Changing a minibinder for a pyridoxamine 5'-phosphate oxidase family protein

The target is a pyridoxamine 5'-phosphate oxidase family protein from Gemmatimonadota.

Target sequence: MQDLLQPARPLWATSQLPPLRTKESPMLCTDFVRIRELDPRDINAILARNLVGRLAFHRDELIDIVPLHYVYADRTIYGRTTTGGKLSGIDPDGTAVAFEVDEVISMTQWCSVLIHGTLQVFPADAEERQNAITAVRRLDRLARRDDPMPDRNQLFRITVDNLIGRAMG

Starting binder sequence: SKEQLKRDKEEDRALLDEVKDLADEAEGMLKRGDLDLAAFRRIADAIERIGKRIKTASSRSFFDLYFEEIQGMYKKAKRLARARQ

Co-folded model of the target and the binder:
């Protein structure tokens, strides 16, 4: 049995001691300490399987964040919101915003997609308005048939300028 | 009354479900290249008839969007059919 001056083996190698705390070794070998960037396929999958995201925008002197129902298609977030609500002062030519979607299981198992994009509350042309209506129809069908918020009749879209996906676990 | 408004919303929800099913049919036709203009017209006419039965203002707002959608699909189908000539 070796004393502490020969640190590797005798006290710690004896049959009376548990092995070096394998919990710390597994912790050092796990994804627990690493956040990874997601590739485009994983980003698209996260956006496609979720229906609620968080919109961040400037309102007056504040940065505000609101949850919104959405559908993602073709680098665009579509949805509906309340007419005359928090988004009513948005520049009709579009406003820079952030949009975030996540899935959180635990401290060490989560993913997040951040979108930097341009928000428009009224799509500017007939084709883009048709795309928004079609996307909203799909959203209305995916939502439960409980009252789908009858005052949420303002269409919006967020065109994607940049996507960043991150995950742990 | 509250009871009547609730029944009206439930009836309108069923009507809007029919409208969404018709819109799905028209969208499917466009996606597979089925440009039967008479069928698009019949779907649009069916949607318009359902619209006459909508009772609540909130349901009318949804209906107007779906009716606008079918008119756009019909216009697109006409453009695509002409392009094939």
């Amino acid at each position: 049995m070796q004393d502490l001056l020969q640190p590797a083996r005798p006290l710690w190698a004896t049959s009376q001691l548990p092995p070096l705390r394998t919990k710390e070794s597994p912790m050092l070998c796990t994804d627990f300490v690493r956040i990874r960037e997601l590739d485009p396929r994983d980003i698209n999958a996260i956006l496609a399987r979720n229906l609620v995201g968080r919109l961040a925008f400037h309102r007056d002197e504040l940065i505000d964040i609101v949850p919104l129902h959405y559908v993602y298609a073709d680098r665009t977030i579509y949805g509906r919101t309340t007419t005359g609500g928090k988004l009513s002062g948005i520049d009709p030519d579009g406003t820079a915003v952030a949009f975030e979607v996540d899935e959180v299981i635990s401290m060490t198992q989560w993913c997040s997609v951040l979108i930097h994009g341009t928000l428009q509350v009224f799509p500017a042309d007939a084709e883009e308005r048709q795309n928004a209506i079609t996307a909203v129809r799909r959203l209305d069908r995916l939502a439960r048939r409980d009252d789908p918020m009858p005052d949420r009749n303002q269409l919006f879209r967020i065109t994607v300028d940049n996507l960043i996906g991150r995950a742990m676990g | 009354s509250k009871e009547q408004l609730k029944r009206d919303k439930e009836e309108d929800r069923a009507l809007l479900d029919e409208v969404k099913d018709l819109a799905d049919e028209a969208e499917g036709m466009l996606k597979r290249g089925d440009l039967d203009l008479a069928a698009f017209r019949r779907i649009a006419d069916a949607i318009e008839r359902i619209g006459k039965r909508i009772k609540t203002a909130s349901s009318r707002s949804f209906f107007d969007l779906y009716f606008e959608e079918i008119q756009g699909m019909y216009k697109k189908a006409k453009r695509l059919a002409r392009a094939r000539q």

Every structure and outcome here comes from computation, with no laboratory measurement behind it.

Q: In the binder's first helix, A23 rests against the target's R137. What is the predicted effect of A23L on binding?

A: Neutral. Leucine leans on the same arginine, and the binder's R13 gains a hydrogen bond to the backbone of target R144. The larger side chain seems to fit without adding much, so the starting design remains the reference, the best design so far, on which each step builds.

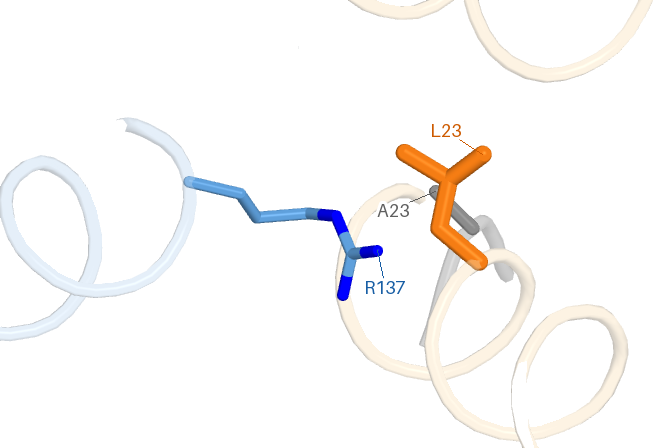
A23L beside target R137, with the old side chain in gray, the new one in orange and the target's residues in blue. Here and below, any dashes link polar atoms that lie close in one sampled model; only those that persist from model to model count as bonds in the text.

Q: A44, in the binder's second helix, makes no lasting contact with the target. If the binder carried A44H, would its predicted binding get stronger?

A: No, it would stay about the same, and the change is set aside. Histidine makes no lasting contact either, which probably explains the result. Elsewhere, the binder's R13 lets go of target R145 at no apparent cost.

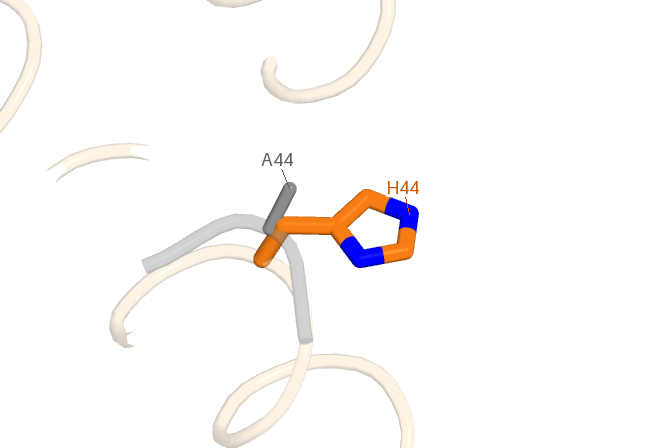
A44H, with no target residue near enough to be drawn.

Q: The binder's K20, in the first helix, lies against target R137 and R141, and its backbone hydrogen-bonds to R141. Y66, in the third helix, touches target R137 and hydrogen-bonds to D140. Would K20E+Y66F disrupt predicted binding?

A: Yes, binding is disrupted in the model, and the pair is dropped. No reliable bound structure emerges. Phenylalanine lacks the hydroxyl that can bond to target D140, while glutamate brings a negative charge near that same aspartate. Either or both could be responsible.

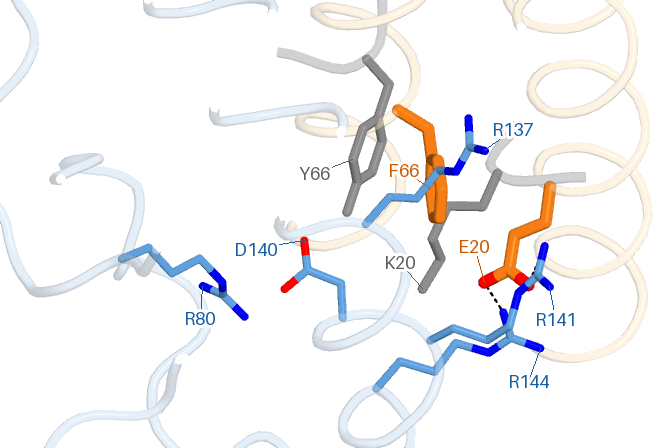
K20E+Y66F among target R80, R137, D140, R141 and R144.

Q: D21, in the binder's first helix, forms a salt bridge with target R141. What does D21E do to predicted binding?

A: The effect is negative, so D21 stays. The model cannot place this variant with confidence. Glutamate keeps the charge but is one carbon longer, which suggests that the salt bridge depends on reach as well as charge.

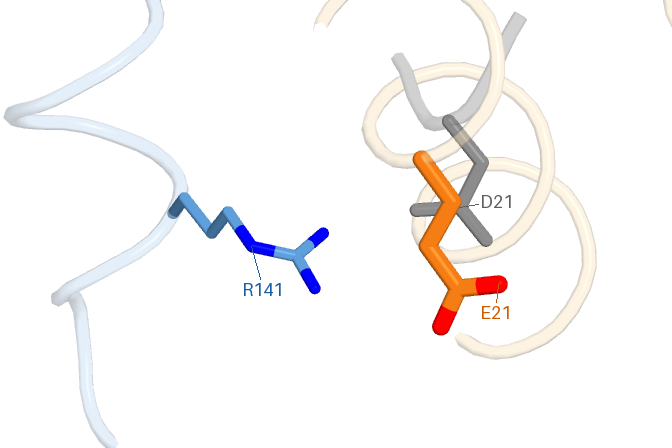
D21E next to target R141.

Q: The binder's R13, also in the first helix, touches target R145 and hydrogen-bonds to its backbone. With R13F, would predicted binding get stronger?

A: No, it would weaken instead, and R13 is retained. The bound arrangement becomes uncertain. A plausible reason is that a phenyl ring cannot donate hydrogen bonds to the exposed backbone of this part of the target.

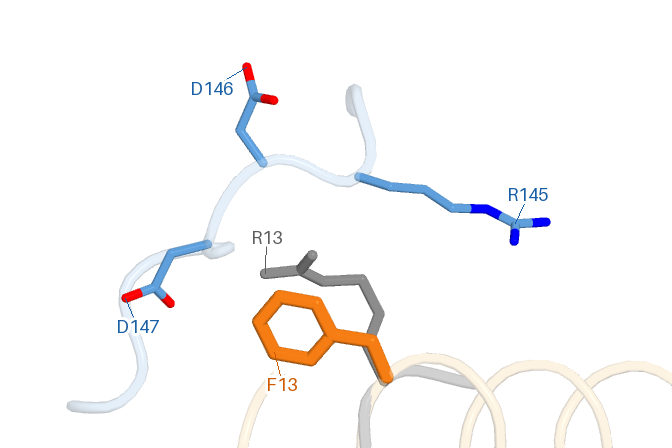
R13F laid onto the earlier design's pose, near target R145, D146 and D147.

Q: Farther along that helix, the binder's E27 makes a salt bridge with target R137. Would E27A disrupt binding in the model?

A: Yes, predicted binding suffers, and the reference stands. There is no dependable structure to inspect, but alanine cannot form a salt bridge. The binder's D24 and E69 also pair with target R137 in the reference, yet they apparently cannot make up for the loss.

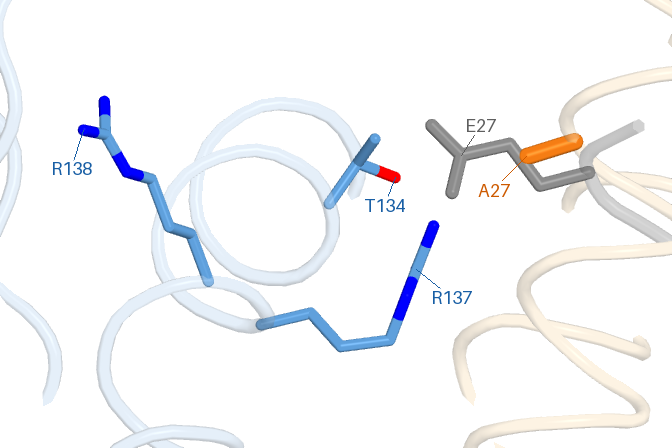
E27A with target T134, R137 and R138.

Q: The binder's K20 lies along target R137 and R141. What is the predicted effect of K20Y?

A: Positive, and this design becomes the reference. Tyrosine touches both arginines and also reaches target D140. Nearby, the binder's E27 gains contact with target T134, while Y66 meets target I133 and hydrogen-bonds to the backbone of R137. An aromatic ring offers arginine a broad surface without lysine's repelling charge, which likely suits this patch.

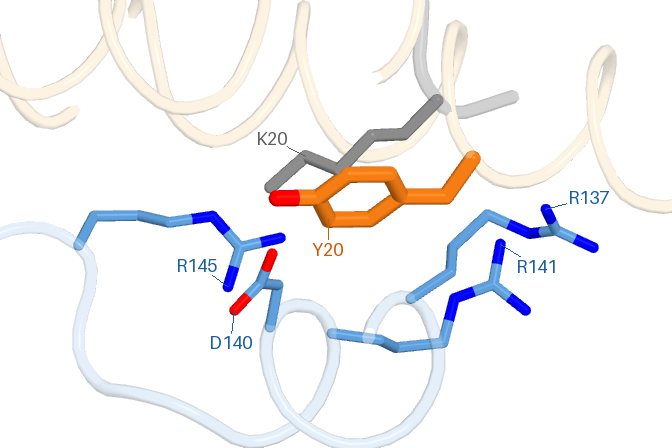
K20Y among target R137, D140, R141 and R145.

Q: L16, in the binder's first helix, has no persistent contact with the target. If the binder carried L16A, would binding be expected to strengthen?

A: No, predicted binding would hardly move, and the change is not kept. Alanine likewise stays clear of the target, so the leucine's bulk seems to matter little to the interface.

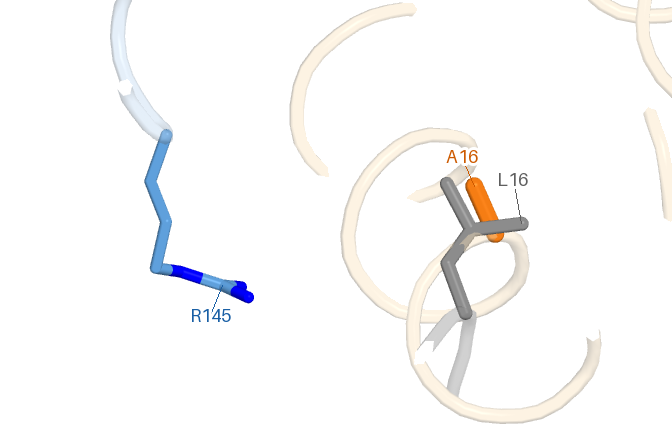
L16A with target R145.

Q: In the third helix, the binder's E69 touches target I133 and T134, hydrogen-bonds to T134 and forms a salt bridge with R137. Would E69H disrupt predicted binding?

A: Yes, severely in the model, so E69 stays. The variant has no trustworthy placement on the target. Histidine lacks the negative charge, and its ring probably cannot serve the threonine and the arginine at once as a carboxylate does.

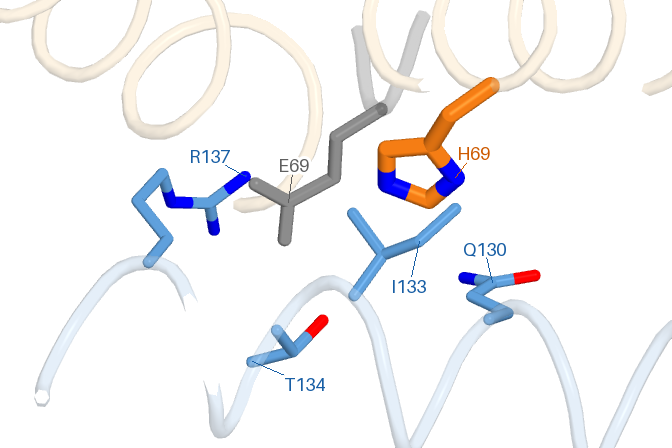
E69H facing target Q130, I133, T134 and R137.

Q: The binder's A23 touches target R137, while E68, in the third helix, contacts target I133 and R129 and forms a salt bridge with the latter. What is the predicted effect of A23K+E68P?

A: Strongly negative, and neither change is kept. The model settles on no convincing complex. Lysine puts a positive charge by target R137, and proline both removes a salt bridge and tends to distort a helix. This step cannot separate those possible causes.

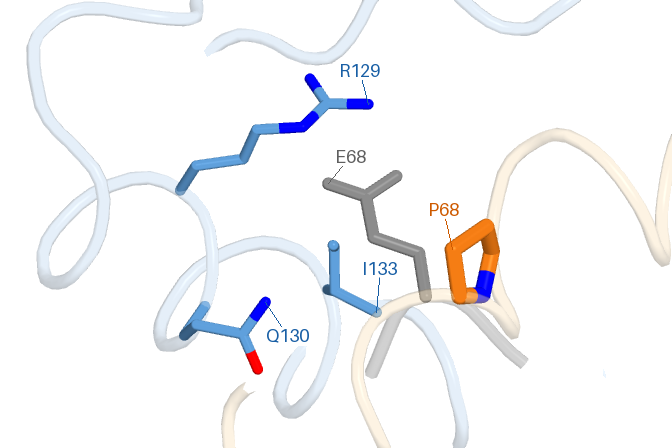
E68P laid onto the earlier design's pose, near target R129, Q130 and I133.

Q: M73, in the binder's third helix, only grazes target Q130, T134 and R137. With M73F, would predicted binding get stronger?

A: Yes, it would get stronger, and M73F joins K20Y in the reference. Phenylalanine settles against target Q130, and the backbone of the binder's E69 gains a hydrogen bond to that glutamine. The rigid ring may fill space that flexible methionine left loosely occupied.

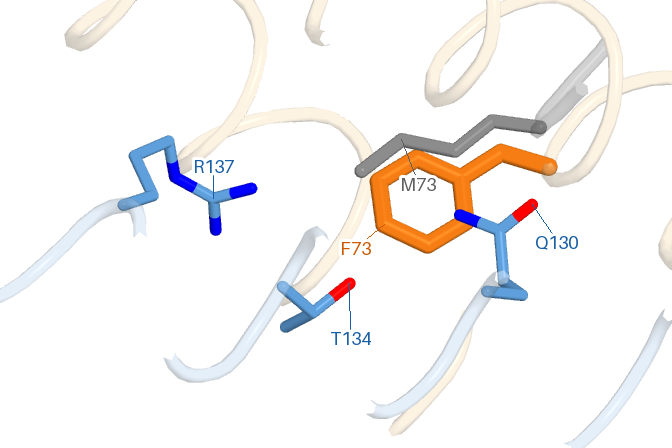
M73F beside target Q130, T134 and R137.

Q: The binder's Y20 contacts target R137, D140 and R141. Would Y20K, which restores the original lysine, disrupt predicted binding?

A: Yes, the modelled loss is large, and Y20 stays. Lysine still touches both arginines but misses target D140, and the binder's Y66 loses target I133. New contacts from binder R13 to target R145 and from binder E69 to target R137 do not compensate. The ring appears to matter even with F73 in place.

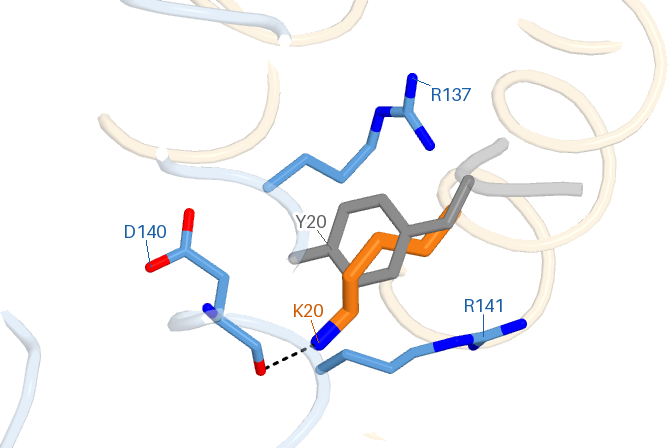
Y20K with target R137, D140 and R141.

Q: The binder's A23 sits against target R137. Its Y66 touches target I133, R137 and D140, hydrogen-bonding to the last. What is the predicted effect of A23L+Y66R?

A: Positive, and both changes enter the reference. L23 keeps the contact with target R137. R66 forms a salt bridge with target D140, hydrogen-bonds to the backbone of I133 and lies along R137, despite the like charges of R137 and R80 close by.

Other contacts rearrange. The binder's S61 bonds to the backbone of target P150, F62 trades target R80 for A143, E69 lies against target R137, and F73 leaves target Q130. Since A23L alone was neutral earlier, R66 and its salt bridge are the likelier source of the gain, although Y66R is never tested alone.

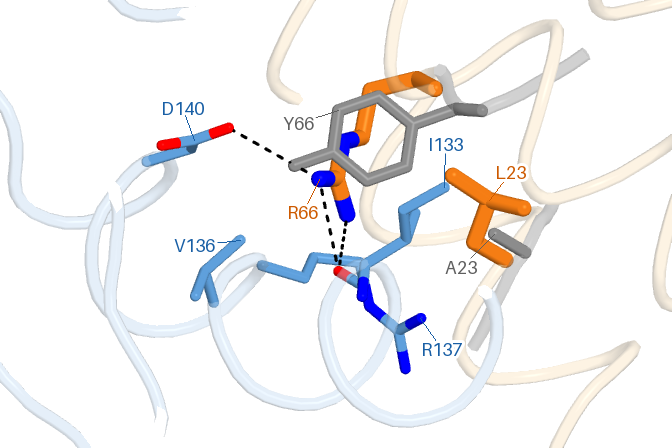
A23L+Y66R with target I133, V136, R137 and D140.

Q: S61, in the binder's third helix, touches target P150 and hydrogen-bonds to its backbone. If the binder carried S61L, would predicted binding strengthen?

A: No, it would remain much the same, so serine stays. Leucine gives up the hydrogen bond and rests against target D151. Either the new contact offsets the loss or neither contributes much.

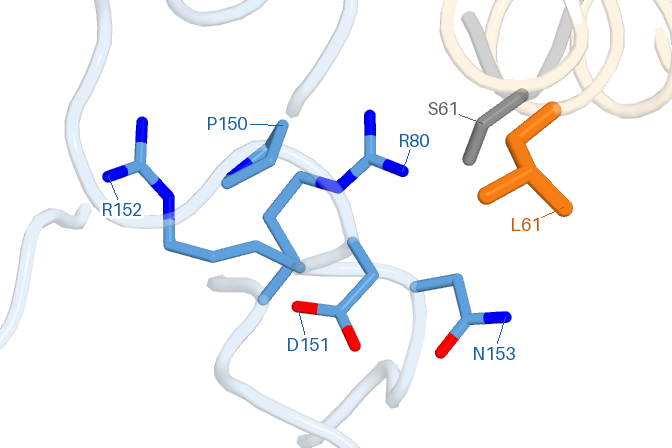
S61L near target R80, P150, D151, R152 and N153.

Q: The binder's R13 now hydrogen-bonds to the backbone of target R141 and A143. Would R13K disrupt binding in the model?

A: No, predicted binding looks undisturbed, and the reference is unchanged. Lysine keeps the bond to target R141 but not to A143. The binder's F62 picks up target M149, while S61 loses its bond to target P150. Taken with R13F, this suggests that a long, positive hydrogen-bond donor suffices here.

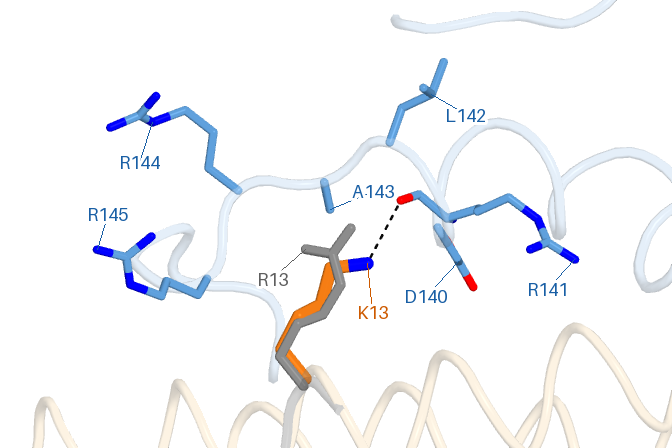
R13K alongside target residues D140 to R145.

Q: The binder's E69 lies against target I133, T134 and R137, with a hydrogen bond to T134, a salt bridge to R137 and a backbone bond to Q130. What is the predicted effect of E69P?

A: Strongly negative, and the change is discarded. Proline touches only target Q130 and I133, and the binder shifts position. Its R13 moves from target R141 toward R144, D147 and M149, and its Y20 and S61 each lose a hydrogen bond. Helix strain may contribute, but histidine also fared very poorly here, so the missing carboxylate is the likely common cause.

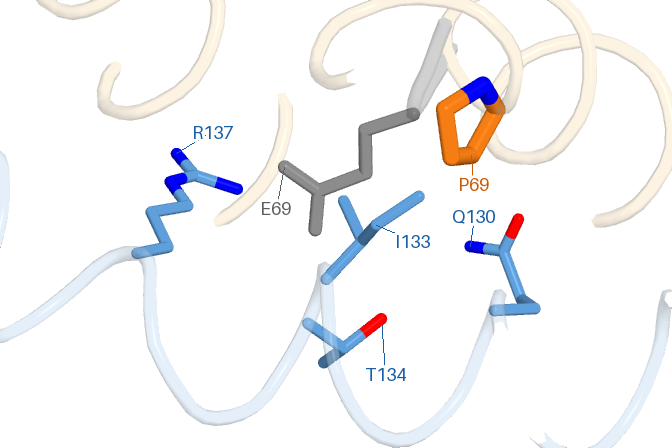
E69P facing target Q130, I133, T134 and R137.

The best design overall carries K20Y+A23L+Y66R+M73F. It is predicted to bind far better than the starting design, and its interface is modelled with confidence.

Final binder sequence: SKEQLKRDKEEDRALLDEVYDLLDEAEGMLKRGDLDLAAFRRIADAIERIGKRIKTASSRSFFDLRFEEIQGFYKKAKRLARARQ

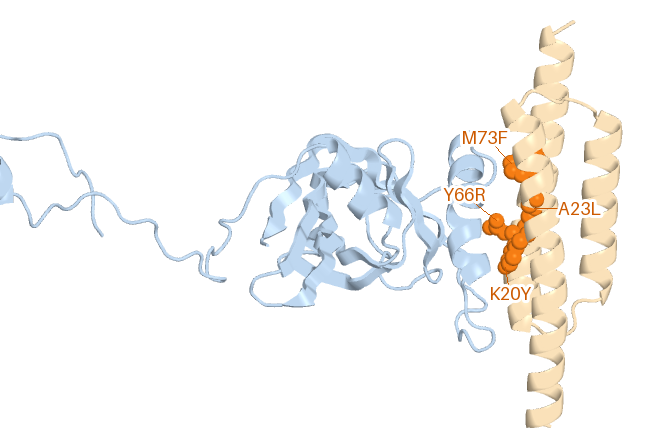
The whole final complex, with the target in pale blue, the binder in pale orange and the side chains that differ from the start as orange spheres.

The predictions favor a binder whose first and third helices meet the target's arginine-rich helix with well-placed acids. Binder D21 pairs with target R141, E27 and E69 with R137, and D24 with both. Binder E68 pairs with target R129, though neither it nor D24 is tested alone.

Among those charges, the model prefers tyrosine at binder position 20, against target R137, D140 and R141, and phenylalanine at 73, which ends up against target T134. Arginine at 66, paired with target D140, is favored in combination with leucine at 23. Position 13 takes arginine or lysine to bond with the target's backbone, while 16, 44 and 61 tolerate the changes tried.

The predictions argue against removing the acid at binder position 27 or 69, lengthening it at 21, returning to lysine at 20 or placing phenylalanine at 13. Proline in the third helix is also best avoided, as both variants containing it lose much of their predicted binding.